User: The target is an Rha family transcriptional regulator, possibly a single domain of it: MSTHLPSNDAILHPDYLVDMKYITTLTGMTDKWFYALIKREKFPRPIKFGRASRWRLKDIESWIETKTN

The starting binder is a nanobody, numbered sequentially along its chain: EVQLVESGGGLVQPGGSLRLSCAASGFTISTAIMAWYRQAPGKGRELVAGIDSDGDIEYADSVKGRFTISRDNAKNTLYLQMNSLRPEDTAVYYCAAIRFSSRRAKAEQHWGQGTLVTVSS

The two are predicted to dock like this:
């Protein structure tokens, strides 16, 4: 379990923000892979806070649903 | 149940080639992120190559230009063509599938048992 991730029962709000480490831990892929997808408009663009990139949890969940069998 | 079975490992001389196969059952590989990882003795597992359902591919920098990931959806099989092998490529190679759940923000990781590749003169 990543130390920067909340537990399953802690935060469920759709606007909760996650970072690239959350995404790479979830999927096993790398930041390079996701940034390539962003360039191709196949992954949600981040919300920028200075140099930090964040995504709304609901946007990640929506992207995941496009991949569900 | 989901199963991943790797094959094709072996002993090969530097500069040689091997093709790894990963036969998948219990799901359709074209709907998942499929990947090859490797683990050398005393080291952590590292991503070698991955391919998603849209066919988008990533390689580790250390293998770019030498390794090619591919899949045969009719055979439900993932491949890794390894050319110009080096002693540093010696590792147990694992096939992995990342399947997304209909439940919120969940991914399930499935792993094969691994196939040993040894590159030695």
């Amino acid at each position: 379990m990543s130390t920067h991730l909340p537990s399953n029962d802690a935060i469920l709000h759709p606007d909760y923000l996650v970072d690239m480490k959350y995404i790479t831990t979830l999927t096993g892929m790398t930041d390079k892979w996701f940034y390539a997808l962003i360039k191709r408009e196949k992954f949600p663009r981040p919300i920028k806070f200075g140099r930090a990139s964040r995504w709304r949890l609901k946007d990640i969940e929506s992207w995941i649903e496009t991949k569900t069998n | 149940e989901v199963q991943l079975v790797e094959s094709g490992g072996g002993l090969v001389q530097p500069g040689g080639s091997l093709r790894l196969s990963c036969a998948a059952s219990g799901f359709t590989i074209s709907t998942a992120i499929m990947a090859w990882y490797r683990q050398a003795p005393g080291k952590g597992r590292e991503l070698v190559a991955g391919i998603d359902s849209d066919g988008d591919i990533e390689y580790a920098d250390s293998v770019k230009g030498r390794f090619t990931i591919s899949r045969d959806n009719a055979k439900n099989t993932l491949y890794l063509q390894m050319n110009s092998l080096r002693p540093e490529d010696t590792a147990v190679y694992y096939c992995a599938a990342i399947r997304f759940s209909s439940r919120r923000a969940k991914a399930e990781q499935h792993w094969g048992q691994g196939t040993l590749v040894t590159v030695s003169s």

What is the site like?

Advisor: The target's helices offer hydrophobic L26, W33, W63 and I64 alongside polar T27, R40, E61 and K67, and a loop contributes G28, M29 and T30. All structures and outcomes here are predicted, not measured.

User: The starting design is our first reference. What does I98→F in CDR3 do?

Advisor: The reference has no reliable pose, so the contacts of its residues, including I98, are unknown. This change ranks worse and leaves the pose uncertain.

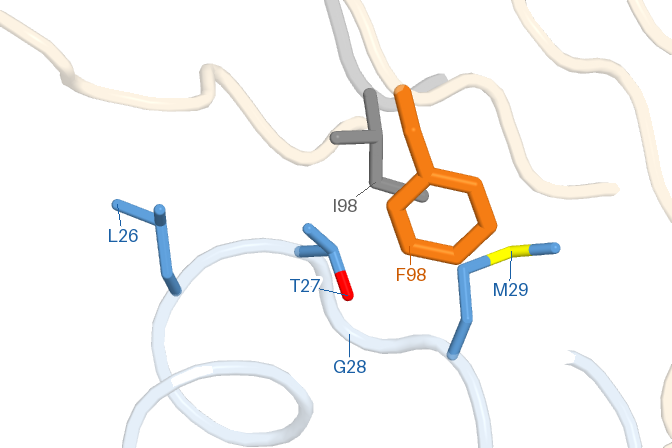
I98→F with target L26, T27, G28 and M29, showing the old side chain in gray, the new in orange and target residues in blue. The close-ups each come from a single predicted structure, whose polar contacts are dashed; the text goes by what most predictions agree on, which may be fewer bonds.

User: And K106→S, also in CDR3?

Advisor: It is predicted to be tolerated, with no gain, so the reference stays. S106 only grazes target L26 and I64, probably too lightly to matter.

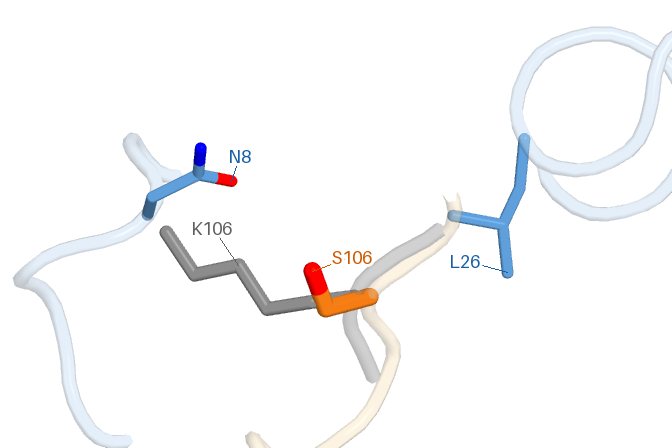
K106→S with target N8 and L26.

User: What about removing a CDR3 side chain with R104→G?

Advisor: The ranking is about the same, and the change is not kept. G104 finds no consistent partner on the target.

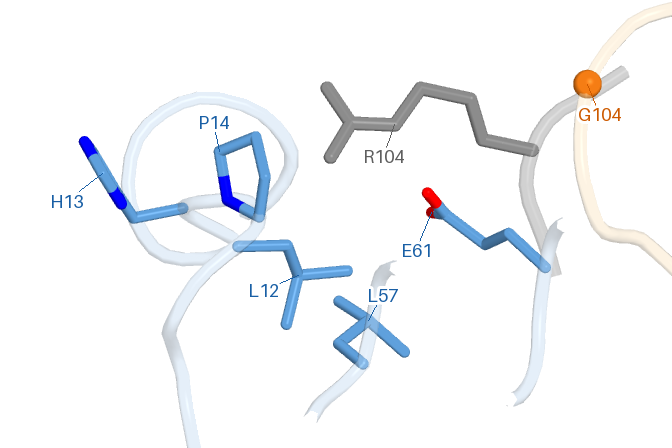
R104→G with target L12, H13, P14, L57 and E61.

User: How does D52→F in CDR2 fare?

Advisor: Predicted binding is weaker. An aromatic ring replaces a small acid, but no dependable pose shows why that hurts.

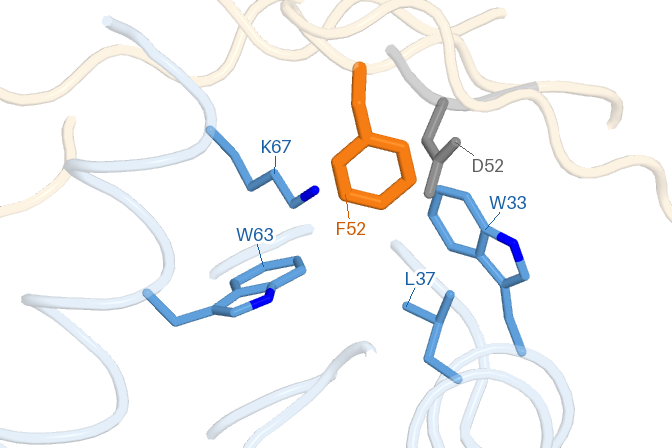
D52→F with target W33, L37, W63 and K67.

User: And the nearby D54→I?

Advisor: Trading this CDR2 acid for a branched hydrophobe ranks worse. The binder's placement stays unresolved.

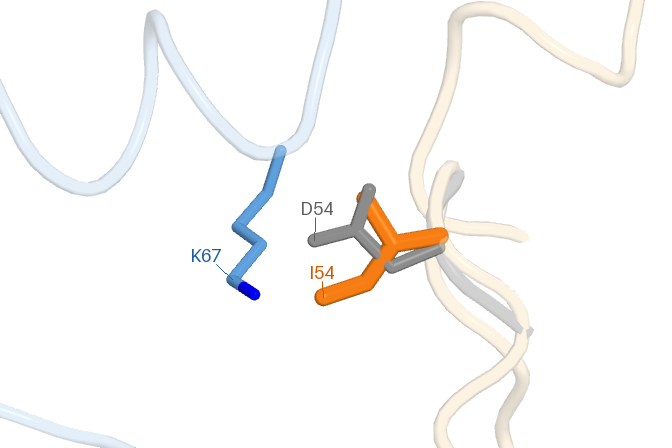
D54→I with target K67, the old binder overlaid on the new pose.

User: What of T31→D + R104→G + A105→R, across CDR1 and CDR3?

Advisor: Predicted binding is essentially unchanged, and no clear pose emerges. The starting design remains the reference.

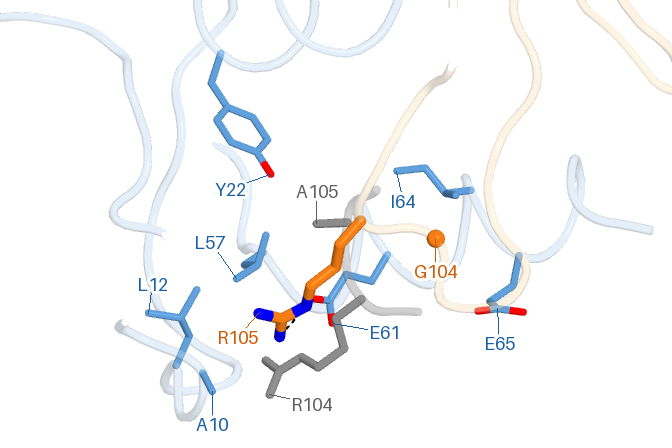
R104→G + A105→R with target Y22, L57, E61 and I64.

User: And D52→G + E58→K + S101→T?

Advisor: This step, which removes two CDR2 acids and alters CDR3, is predicted to be damaging. No single change can be blamed.

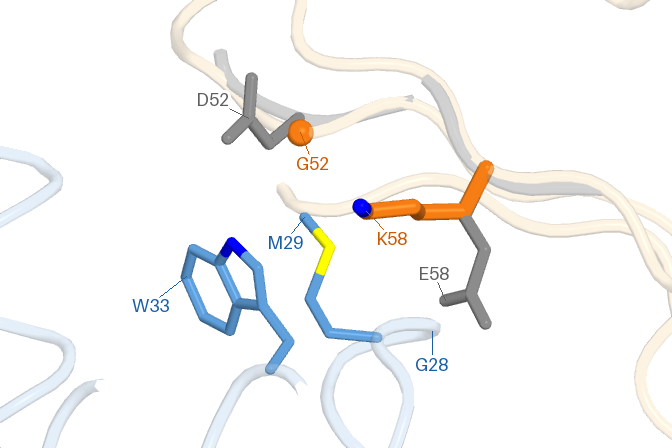
D52→G + E58→K with target G28, M29 and W33, the old binder overlaid on the new pose.

User: What does an aromatic residue do in R104→Y?

Advisor: It ranks about level with the reference and is not kept. The tyrosine's contacts cannot be assigned.

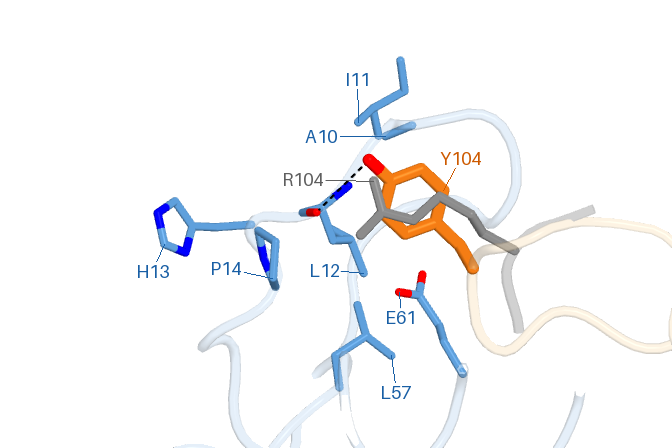
R104→Y with target I11, L12, H13 and E61.

User: And D52→L?

Advisor: It ranks worse, again without a trustworthy pose. Leucine is close to aspartate in size, so the lost charge may be what the replacements at this position have in common.

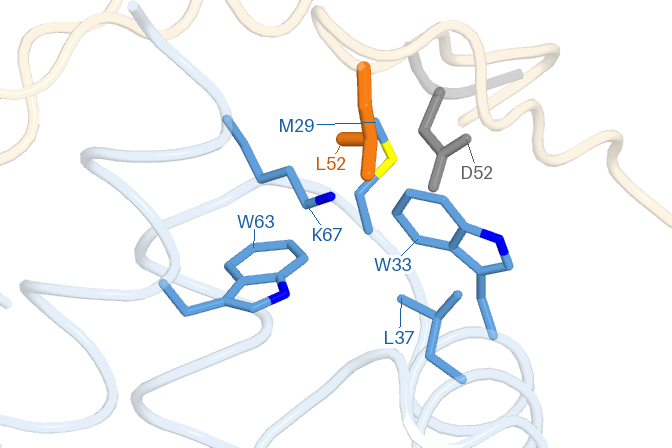
D52→L with target M29, W33, W63 and K67.

User: How about D56→N + E58→L + S102→A?

Advisor: Predicted binding weakens. Two CDR2 charges and a CDR3 hydroxyl disappear together, and the uncertain pose offers no explanation.

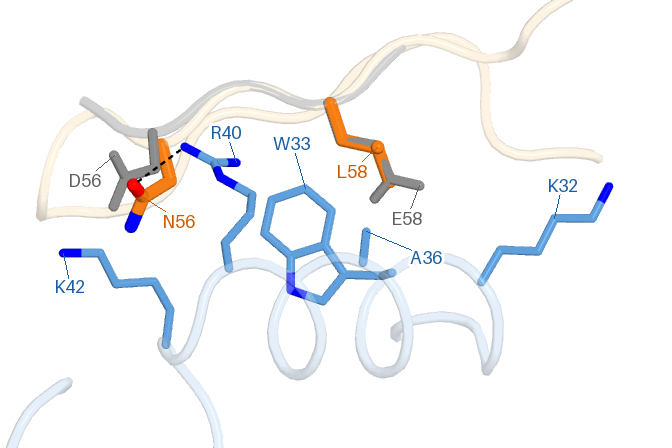
D56→N + E58→L with target K32, W33, R40 and K42, the old binder overlaid on the new pose.

User: What happens with I98→F + R99→E + F100→L in CDR3?

Advisor: The modelled interface improves greatly, and this becomes the reference. The pose is now well defined: F98 rests against target T27 and G28, while L100 nestles among target L26, T27, W63 and I64. E99 has no steady partner. Hydrophobic packing plausibly anchors the loop, although F98 alone ranks worse and this step cannot divide the credit.

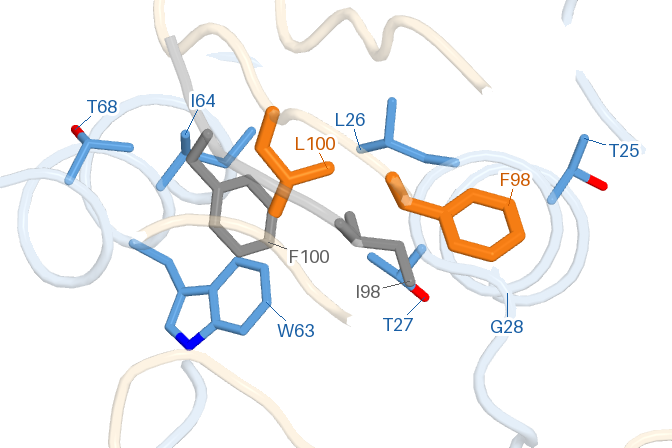
I98→F + F100→L with target L26, T27, G28, W63 and I64.

User: On this reference, what does D52→M do?

Advisor: D52 lies against target W33 and forms a salt bridge with target K67. With methionine, the modelled interface deteriorates. M52 touches target W33, W63 and K67, but the salt bridge is gone, and binder D54, D56 and L100 lose some packing. Charge pairing seems worth more here than added hydrophobic contact, which fits every replacement of D52.

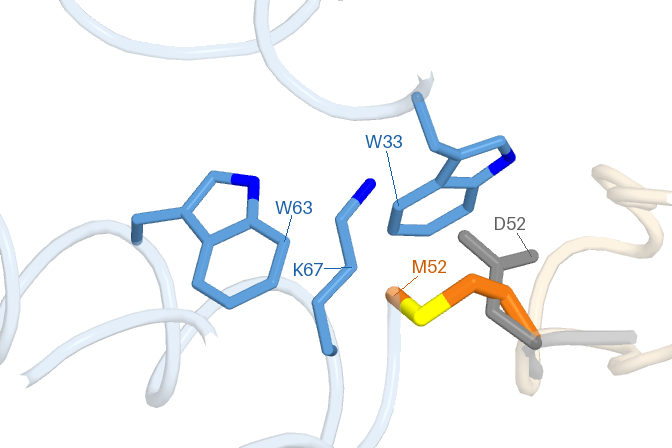
D52→M with target W33, W63 and K67.

User: What if L100→F restores the original residue?

Advisor: L100 sits among target L26, T27, W63 and I64. Reverting it ranks far worse, and the pose becomes unreliable. This isolates leucine as necessary to the earlier gain, perhaps because a larger, rigid ring fits this patch poorly.

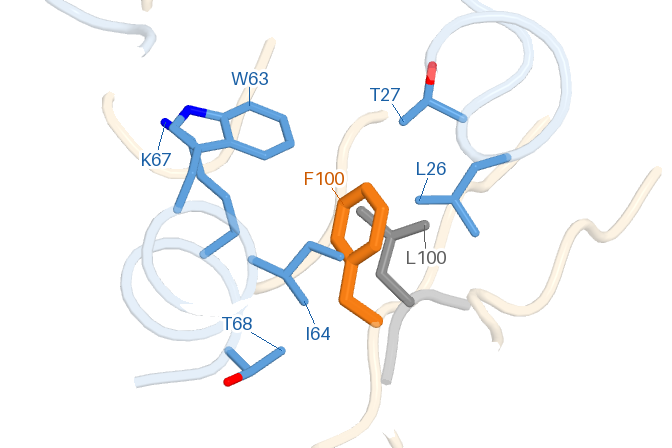
L100→F with target L26, T27, W63 and I64.

User: And A107→L, further along CDR3?

Advisor: A107 rests on target L26. Predicted binding is much weaker with leucine, and the binder has no settled placement. The space may accommodate little more than a methyl group.

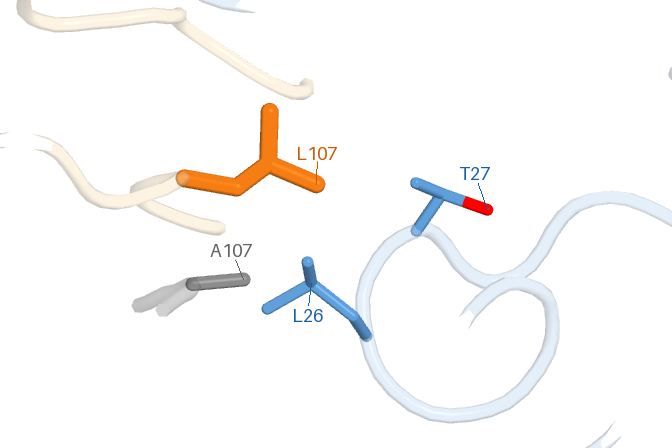
A107→L with target L26 and T27.

User: What about T31→S + L100→F + K106→L?

Advisor: T31 brushes target K67 and T68, K106 brushes target L26, and L100 occupies its hydrophobic patch. The combination is predicted to be severely damaging, leaving no dependable pose. L100→F does the same alone, so it could account for the result.

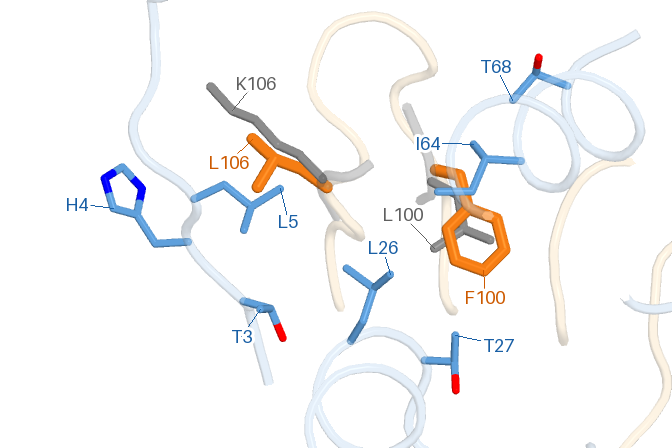
L100→F + K106→L with target L5, L26, T27 and I64.

User: How does G50→I in CDR2 fare?

Advisor: G50 makes only glancing contact with target M29. The modelled interface deteriorates sharply, and the new contacts are uncertain. A branched side chain may block the close approach that glycine allows.

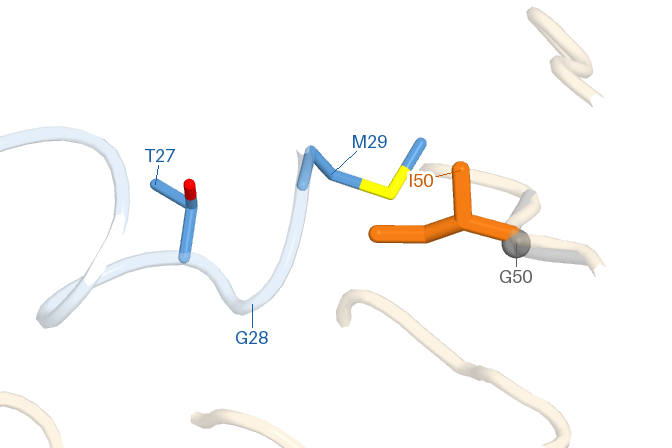
G50→I with target T27, G28 and M29, the variant overlaid on the earlier design's pose.

User: And D54→E + E58→D + F98→L?

Advisor: D54 touches target K67 and pairs with its charge. E58 hydrogen-bonds to target T30, including its backbone, and lies against target T30 and W33. F98 covers target T27 and G28. Together the changes rank far worse, with no clear pose. Each keeps its charge or hydrophobic character, suggesting that reach and shape matter, though their effects cannot be separated.

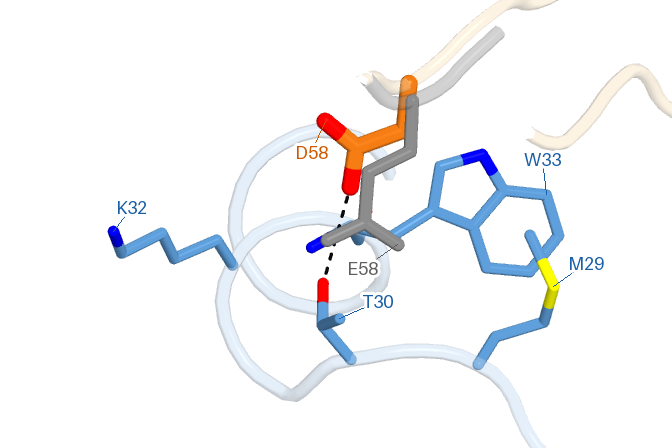
E58→D with target M29, T30, K32 and W33.

User: What does R104→G do on the current reference?

Advisor: R104 hydrogen-bonds to the backbone of target N8, touches target D9, and uses its own backbone to bond to target E61. Predicted binding is stronger with glycine, making this the new reference. G104 keeps the E61 bond and adds a backbone hydrogen bond to target Y22. Glycine's flexibility may help an already anchored loop settle, which would explain why the same change is neutral in the starting design.

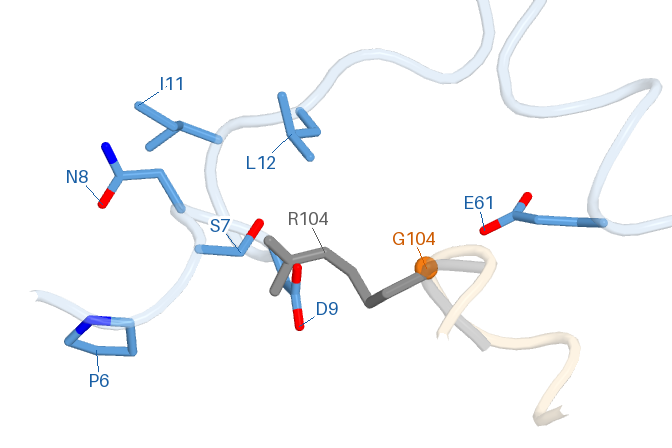
R104→G with target N8, D9 and E61.

User: And I29→F in CDR1?

Advisor: I29 has no consistent contact with the target. The variant ranks better and becomes the reference. F29 has no steady contact either, but binder T31 now rests on target T68. Meanwhile, D54 loses its packing against target K67, and L100 against target T27 and W63. An indirect shift in the loops is possible, but the contacts do not clearly explain the gain.

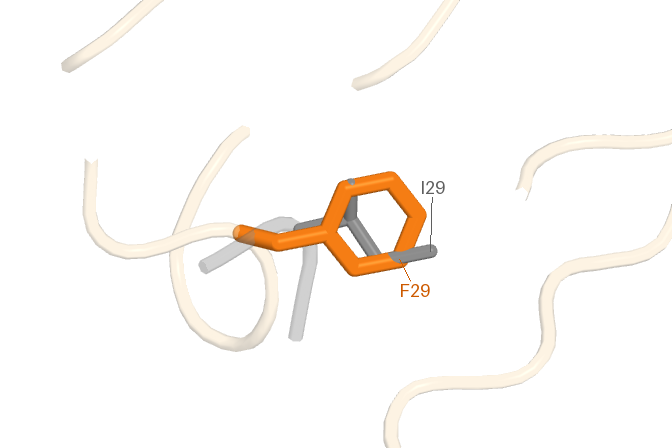
I29→F, with no target residue close enough to be drawn.

User: Which design is best overall?

Advisor: It carries I29→F + I98→F + R99→E + F100→L + R104→G, ranks far better than the start and has a confidently predicted interface: EVQLVESGGGLVQPGGSLRLSCAASGFTFSTAIMAWYRQAPGKGRELVAGIDSDGDIEYADSVKGRFTISRDNAKNTLYLQMNSLRPEDTAVYYCAAFELSSRGAKAEQHWGQGTLVTVSS

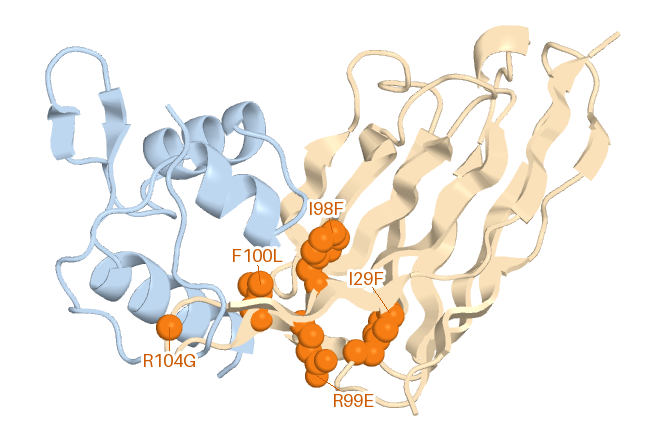
The whole final complex, with the target pale blue, the binder pale orange and side chains that differ from the start as orange spheres.

User: What does this target want from a binder?

Advisor: The predictions favor closely fitted hydrophobic residues in CDR3: leucine at 100 against target L26 and I64, phenylalanine at 98 over target T27 and G28 when that leucine is present, and small alanine at 107 against target L26. With these in place, they also favor glycine at 104, whose backbone bonds to target E61, and phenylalanine at 29, which appears to act indirectly.

In CDR2, they favor retaining the acids. D52 and D54 pair with target K67, D56 pairs with target R40 and K42, and E58 hydrogen-bonds to target T30. The evidence is firmest for D52, while D56 and E58 change only in combinations.

The predictions argue against removing the charge at binder positions 52 or 54, adding bulk at 50 or 107, and placing phenylalanine at 100.